# Designing a minibinder for a Streptomyces anti-sigma factor antagonist

How does a small protein cover a surface where oily side chains lie among charges, amides and exposed backbone? Burying a nonpolar group is usually favorable, but a polar group stripped of water needs a new partner. This site on the target, an anti-sigma factor antagonist from Streptomyces, poses both demands at once.

Target sequence: MLPNRFDLVVSAQPDVTVVTVTGELDMTTCPYVTRATDDLTLKGQILALDLSALTYMDSSGLNVLLTLRNRAHAEDGVLHLCGVPRQALRVLDLTGTRNLFTLRPCLTP

The binder has 66 residues, with two helices joined by a long loop.

Starting design: MAEDIAGLEASLRHSQGLLAEAEDAPPDKIFDDEESGDPLTRAQLIRFLRGLIPILQRHIRELEAQ

Modelled complex:
């Protein structure tokens, strides 16, 4: 059953695909991110995860981010994390994982 | 590829050290970062680190096997 506070929107453009995550990113919701991104072609592309509406992330969420990062690198694309909210950024800093990601402010079309 | 593994290893060492510190801390310890200003509780941090460390180890092993 889908958590009623989670939403995922994919916006594909020629050079960048924006995946917008709303709500909590945990073990029950991470499979939806995986499913939404499995069909994307990342070669030569920016995959931008817009996390500005993220309310919570646990280590399962971080695992999905690492998996996407490694896949983007293997396919000659790049992953950007955009608009990471203060609490999630705090966790990245504290755990020493911030340097694993390319962090961007939230970009408006 | 070698930069990916090195970054993951640095994150793993940091996380392992922080987990050991947190496990040794009093139960009401708040882990502050002066720049962030909004700390995690000890319980939240330990739960996060215990989940994260095996994840980092697995990603390192997967990259080393390529």
């Amino acid at each position: 059953m889908l958590p009623n506070r989670f939403d995922l929107v994919v916006s594909a453009q020629p050079d960048v695909t924006v995946v917008t995550v709303t709500g909590e990113l945990d073990m029950t919701t991470c499979p939806y991110v995986t499913r939404a991104t499995d069909d994307l072609t990342l070669k030569g592309q920016i995959l931008a995860l817009d996390l500005s509406a993220l309310t919570y992330m646990d280590s399962s969420g971080l695992n999905v981010l690492l998996t996407l990062r490694n896949r983007a690198h293997a396919e000659d694309g790049v992953l950007h994390l955009c608009g990471v909210p203060r609490q999630a950024l705090r966790v990245l800093d504290l755990t020493g994982t911030r340097n694993l990601f390319t962090l961007r402010p939230c970009l408006t079309p | 590829m070698a930069e990916d593994i090195a970054g993951l290893e640095a994150s793993l060492r940091h996380s392992q050290g922080l987990l050991a510190e947190a496990e040794d801390a009093p139960p009401d310890k708040i882990f502050d970062d002066e720049e962030s200003g909004d700390p995690l509780t000890r319980a939240q941090l330990i739960r996060f680190l215990r989940g994260l460390i095996p994840i980092l180890q697995r990603h390192i092993r997967e990259l080393e096997a390529q």

All structures here are computed, and each change in binding is a model's judgment of the predicted interface, not a measurement. Every trial mutates the best binder so far, called the incumbent, and is compared with it.

## The binder's loop and the helices on either side

Q: Should I expect p.Asp4Tyr/p.Pro39Trp to boost binding?

A: No, expect essentially no change. In helix 1, binder Asp4 forms a salt bridge with target Arg69 and a hydrogen bond to His73. Tyrosine instead lies against target Arg69, Asn70 and Leu100 and hydrogen-bonds to Asn70, perhaps an even trade. In the loop, binder Pro39 grazes target Arg90, while tryptophan finds no lasting partner. The starting design remains the incumbent.

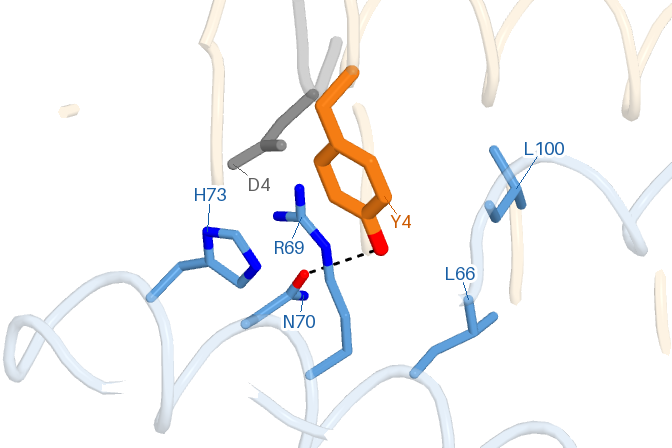
Binder p.Asp4Tyr is shown with the old side chain gray, the new one orange, and target residues including Arg69, Asn70 and His73 blue. Throughout, dashed lines are the polar contacts of just the one model drawn; only those that persist from model to model count as bonds in the text.

Q: Does p.Asp38Val/p.Phe48Leu weaken the interaction between binder and target?

A: No, the predicted interaction tightens, and both mutations are carried forward. Binder Asp38 hardly reaches the target, whereas valine rests against target Arg86, Gln87 and Arg90, with a backbone hydrogen bond to Arg90. In helix 2, binder Leu48 keeps phenylalanine's contacts with target Asp58, Ser59, Val91 and Thr95. Elsewhere, binder Asp33 gains a salt bridge to target Arg90, and binder His14 a hydrogen bond to the target's Asp93 backbone. Neither mutation can be credited alone.

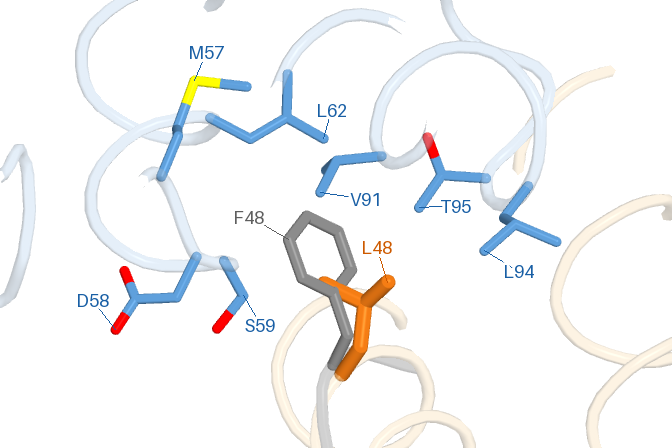
Binder p.Phe48Leu is shown with target Asp58, Ser59, Val91 and Thr95.

Q: Does p.Asp33Pro/p.Leu48Val sacrifice binding strength?

A: Yes, much predicted strength is lost. Proline removes the salt bridge to target Arg90, and the shorter valine gives up leucine's packing, leaving each just brushing target Leu94. Binder Ile55 also loses target Ser59. The missing charge, the shorter reach or both could be responsible.

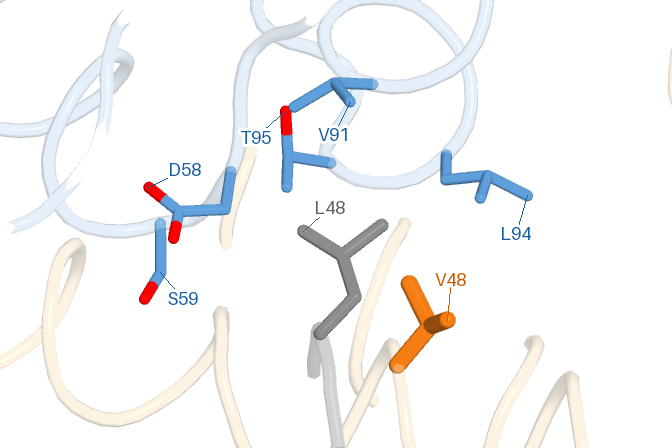
Binder p.Leu48Val is shown with target Ser59, Val91, Leu94 and Thr95.

## The target helix from Asn63 to His73

Q: Should I expect p.Asp4Glu/p.Leu63Ile to improve binding?

A: No, expect a decline. Binder Glu4 keeps the negative charge and the hydrogen bond to target His73 but loses the salt bridge to Arg69. Binder position 63 only skims target Asn70 with either side chain, and binder His14 loses its bond to target Asp93. The cause is not isolated, but conserving a charge evidently need not conserve its pairing.

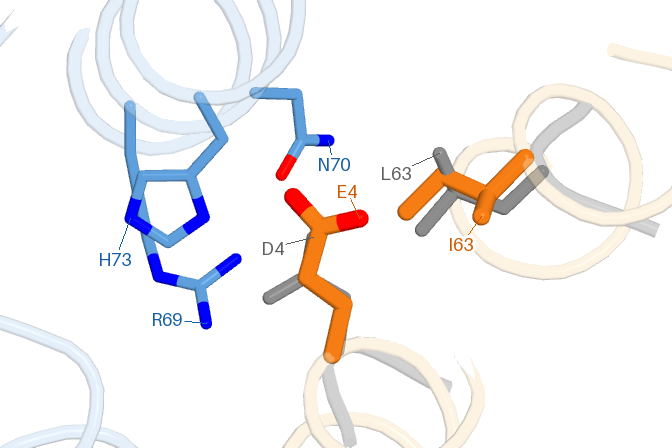
Binder p.Asp4Glu/p.Leu63Ile is shown with target Arg69, Asn70 and His73.

Q: Does p.Arg58Ile weaken the interaction?

A: No, the modelled interaction is essentially unaffected. Binder Arg58, in helix 2, hydrogen-bonds to target Asn63, while isoleucine makes no stable contact. That bond seems to be worth little, perhaps because water can replace it. The incumbent keeps arginine.

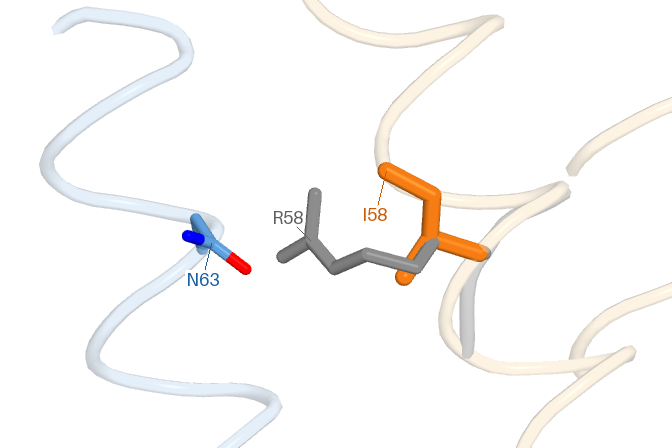
Binder p.Arg58Ile is shown with target Asn63.

Q: Does p.Asp4Thr sacrifice binding strength?

A: No, predicted strength is preserved, though the mutation is not adopted. Threonine touches and hydrogen-bonds to target Arg69, replacing the salt bridge and the bond to His73. Binder Leu8 gains target Leu100, while binder Ser11 and His14 lose target Thr97 and Asp93, respectively. Charge at position 4 thus looks optional. Contact with Arg69 may matter more, since tyrosine and threonine keep it and glutamate does not.

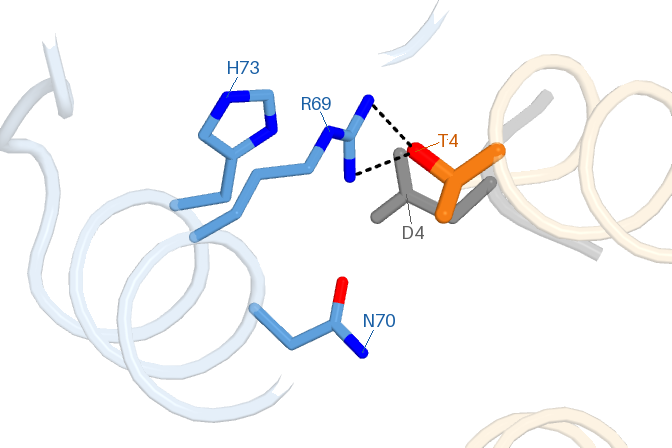
Binder p.Asp4Thr is shown with target Arg69, Asn70 and His73.

Q: Should I expect a boost from p.Gly51Ser/p.His59Phe?

A: No, expect a steep decline. Binder His59, in helix 2, hydrogen-bonds to target Asn63 and Asn70 while resting on Leu66 and Thr67. Phenylalanine keeps the packing but lacks the ring nitrogens for those bonds, a plausible cause. Binder Ser51, like glycine, has only glancing contact with target Ser59, though it may share the blame.

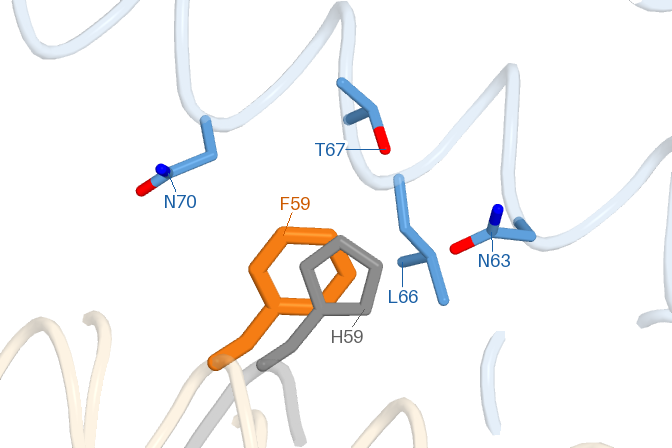
Binder p.His59Phe is shown with target Asn63, Leu66, Thr67 and Asn70.

Q: Does p.Arg58Asn/p.His59Asn loosen the interaction?

A: Yes, it is predicted to weaken greatly. Binder Asn59 keeps the hydrogen bonds to target Asn63 and Asn70 but no longer covers Leu66 and Thr67. Binder Asn58 loses target Asn63, and the binder also gives up His14's bond to target Asp93 and Asp33's packing against target Arg90. Since isoleucine is tolerated at 58, position 59 is the likelier cause: it may need both histidine's ring and its polarity.

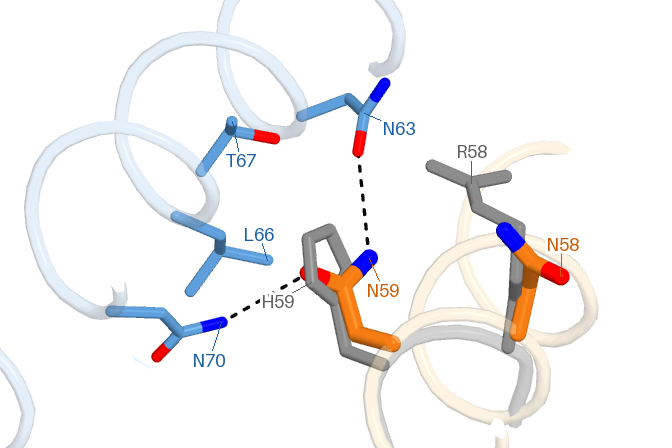
Binder p.Arg58Asn/p.His59Asn is shown with target Asn63, Leu66, Thr67 and Asn70.

## The target surface from Arg86 to Thr97

Q: Does p.His14Tyr cost binding strength?

A: Yes, computed strength falls. Binder His14, in helix 1, hydrogen-bonds to the backbone of target Asp93 and Leu94 and lies against Thr95 and Gly96. Tyrosine keeps only the packing, probably because its hydroxyl sits farther out than histidine's nitrogens. The Asp93 bond also disappears without penalty in p.Asp4Thr, so the Leu94 bond may matter more.

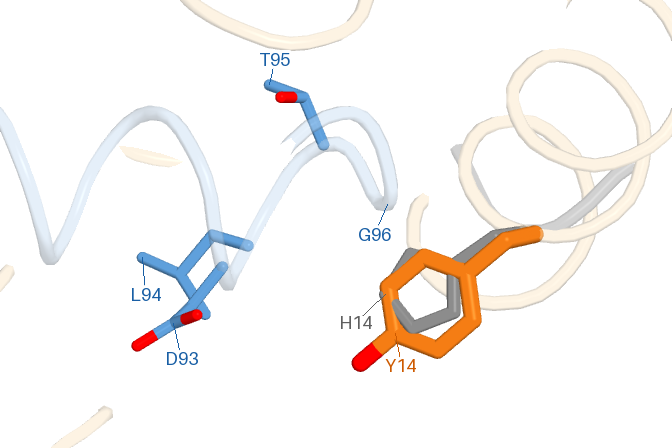
Binder p.His14Tyr is shown with target Asp93, Leu94, Thr95 and Gly96.

Q: Should I expect p.Leu56Tyr to strengthen binding?

A: No, expect a large drop. Binder Leu56, in helix 2, lightly touches target Leu66 and Thr97. Tyrosine packs against both and hydrogen-bonds to the target's Thr95 backbone, but binder Ser11 loses target Thr97 and binder His14 loses target Asp93. Despite its added contacts, the larger ring may crowd helix 1 out of position.

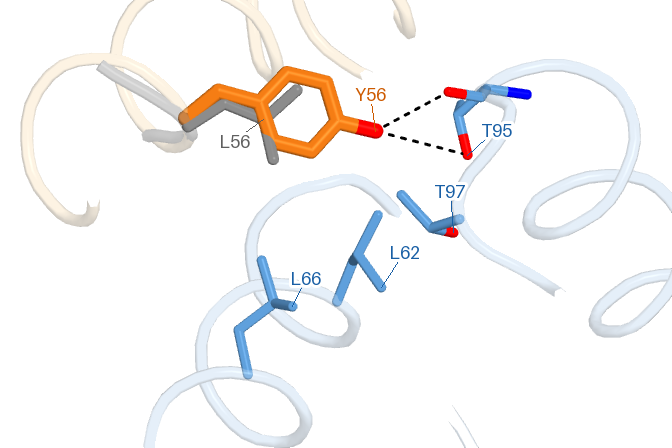
Binder p.Leu56Tyr is shown with target Leu62, Leu66, Thr95 and Thr97.

Q: Does p.Val38Glu weaken the interaction?

A: No, the prediction is about the same, and valine stays. Glutamate gives up valine's contacts with target Arg86, Gln87 and Arg90, forming no steady salt bridge despite the nearby arginines. Binder His14's bond to target Asp93 and binder Asp33's packing against target Arg90 also go. These contacts appear dispensable, which hints, without proving it, that p.Phe48Leu drives the earlier gain.

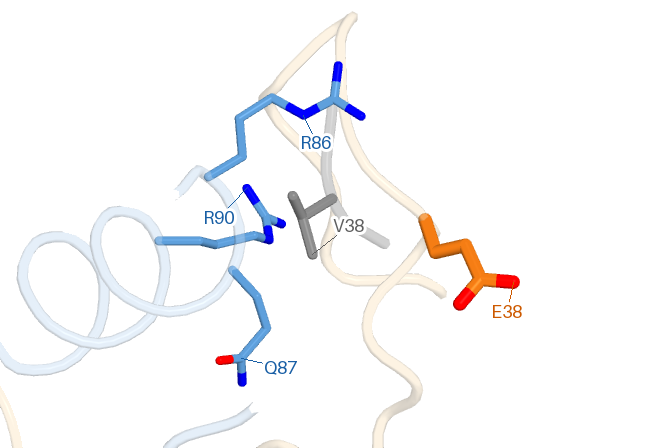
Binder p.Val38Glu is shown with target Arg86, Gln87 and Arg90.

Q: Does p.Ser15His/p.Phe31Lys sacrifice binding strength?

A: Yes, predicted strength drops sharply. In the incumbent, Ser15 of helix 1 hydrogen-bonds to the target's Thr95 backbone, and the backbone of loop residue Phe31 bonds to target Arg90. The variant cannot be placed reliably on the target, so its contacts are unknown. Histidine may be too bulky for serine's place, or lysine may unsettle the loop.

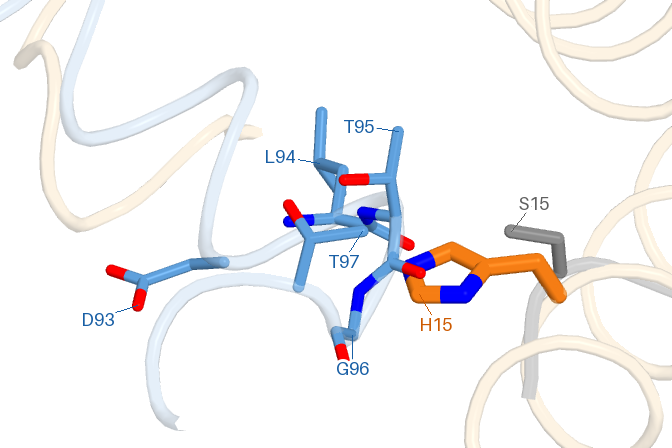
Binder p.Ser15His, with the variant overlaid on the incumbent's pose, is shown with target Asp93 through Thr97.

Q: Should I expect p.Leu40Phe to boost binding?

A: Yes, a boost is predicted, and the mutation joins the incumbent. In the binder's loop, Leu40 rests on target Leu94, whereas phenylalanine spans both Leu94 and Arg90. Binder Leu48 now meets target Leu94 too. The broad ring probably suits arginine's flat end and hydrocarbon stem while helping to bury the target's leucine.

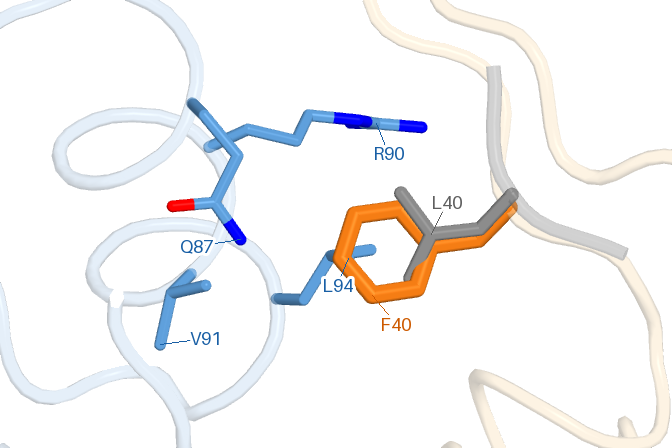
Binder p.Leu40Phe is shown with target Gln87, Arg90, Val91 and Leu94.

## Between target Leu62, Leu66 and Thr97

Q: Does p.Leu56Asp weaken the interaction?

A: Yes, the modelled interaction weakens severely. Aspartate still grazes target Leu66 but no longer Thr97. Binder Ser11 shifts its hydrogen bond from the target's Gly96 backbone to that of Thr95 and loses Thr97, while binder Leu8 gains target Leu66. A charge is probably costly in these nonpolar surroundings and, like tyrosine, seems to disturb helix 1.

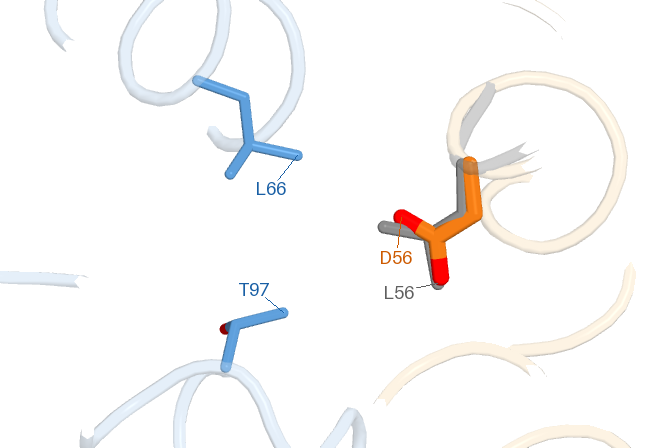
Binder p.Leu56Asp is shown with target Leu66 and Thr97.

Q: Does p.Met1Ser/p.Leu52Ala sacrifice binding strength?

A: No, predicted strength improves, and both mutations are kept. Binder position 1 has no lasting target contact before or after. In helix 2, Ala52 retains leucine's contact with target Thr95 but loses target Leu62. The contacts do not explain the gain. A smaller residue might let the helix settle better, but neither mutation is tested alone.

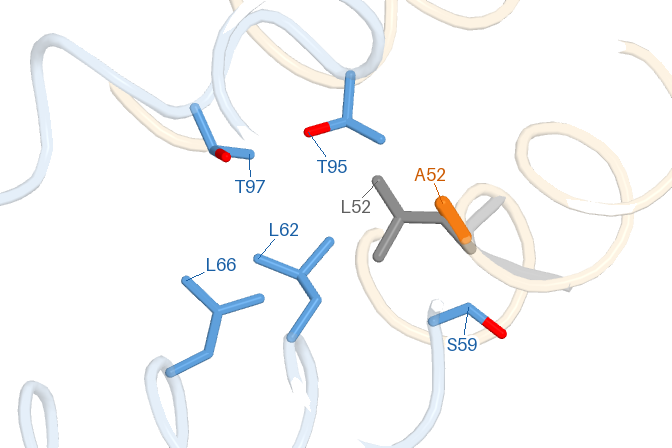
Binder p.Leu52Ala is shown with target Ser59, Leu62 and Thr95.

Q: Should I expect p.Ser11Asn/p.Leu56His to improve binding?

A: No, expect a large decline. Binder Asn11 lies against target Gly96 and Thr97 but lacks serine's hydrogen bond to the Gly96 backbone. Binder His56 replaces leucine's light contacts with a bond to the target's Thr95 backbone, and binder Asp4 loses its bond to target His73. The result fits a dislike of polar groups at 56, although Asn11 may contribute.

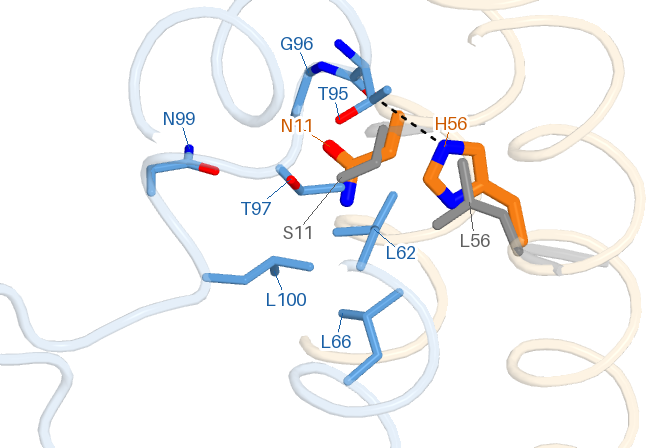
Binder p.Ser11Asn/p.Leu56His is shown with target Leu66, Thr95, Gly96 and Thr97.

## The whole interface

The best design of the series carries p.Met1Ser/p.Asp38Val/p.Leu40Phe/p.Phe48Leu/p.Leu52Ala. Its interface is modelled with confidence, and its predicted binding is far better than that of the starting design.

Final sequence: SAEDIAGLEASLRHSQGLLAEAEDAPPDKIFDDEESGVPFTRAQLIRLLRGAIPILQRHIRELEAQ

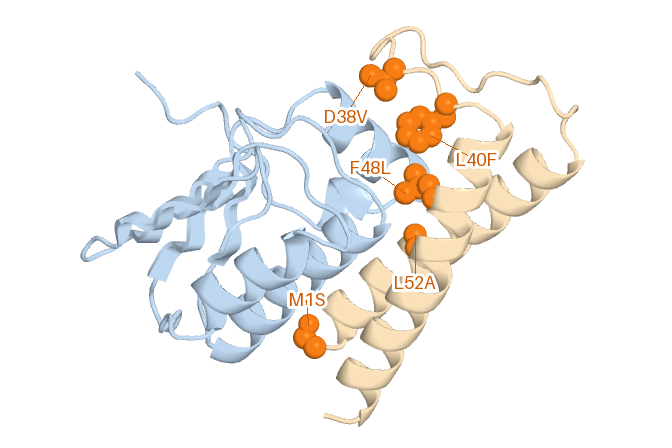
The final complex shows the target in pale blue and the binder in pale orange, with side chains that differ from the start as orange spheres.

What does this target want from a binder? Along the target's backbone from Leu94 to Gly96, the predictions favor compact hydrogen-bonding side chains: binder Ser11, His14 and Ser15. Every variant that enlarges one of these fares worse, though only position 14 is tested alone.

Around target Arg90, Val91, Leu94 and Thr95, they favor well-sized nonpolar groups. Phenylalanine at binder position 40 has the cleanest support, while Leu48 and Ala52 each arrive with a second mutation. Binder Asp33 offers target Arg90 a countercharge. Opposite target Asn63, Leu66 and Asn70, binder position 59 appears to need a ring that both packs and hydrogen-bonds, as histidine does.

Binder positions 4, 38 and 58 tolerate some substitution despite their visible contacts. Binder Leu56 is the reverse, making little contact yet accepting none of the replacements tried. The predictions favor keeping it aliphatic, and avoiding a charge or a polar ring there even when the ring offers a new hydrogen bond.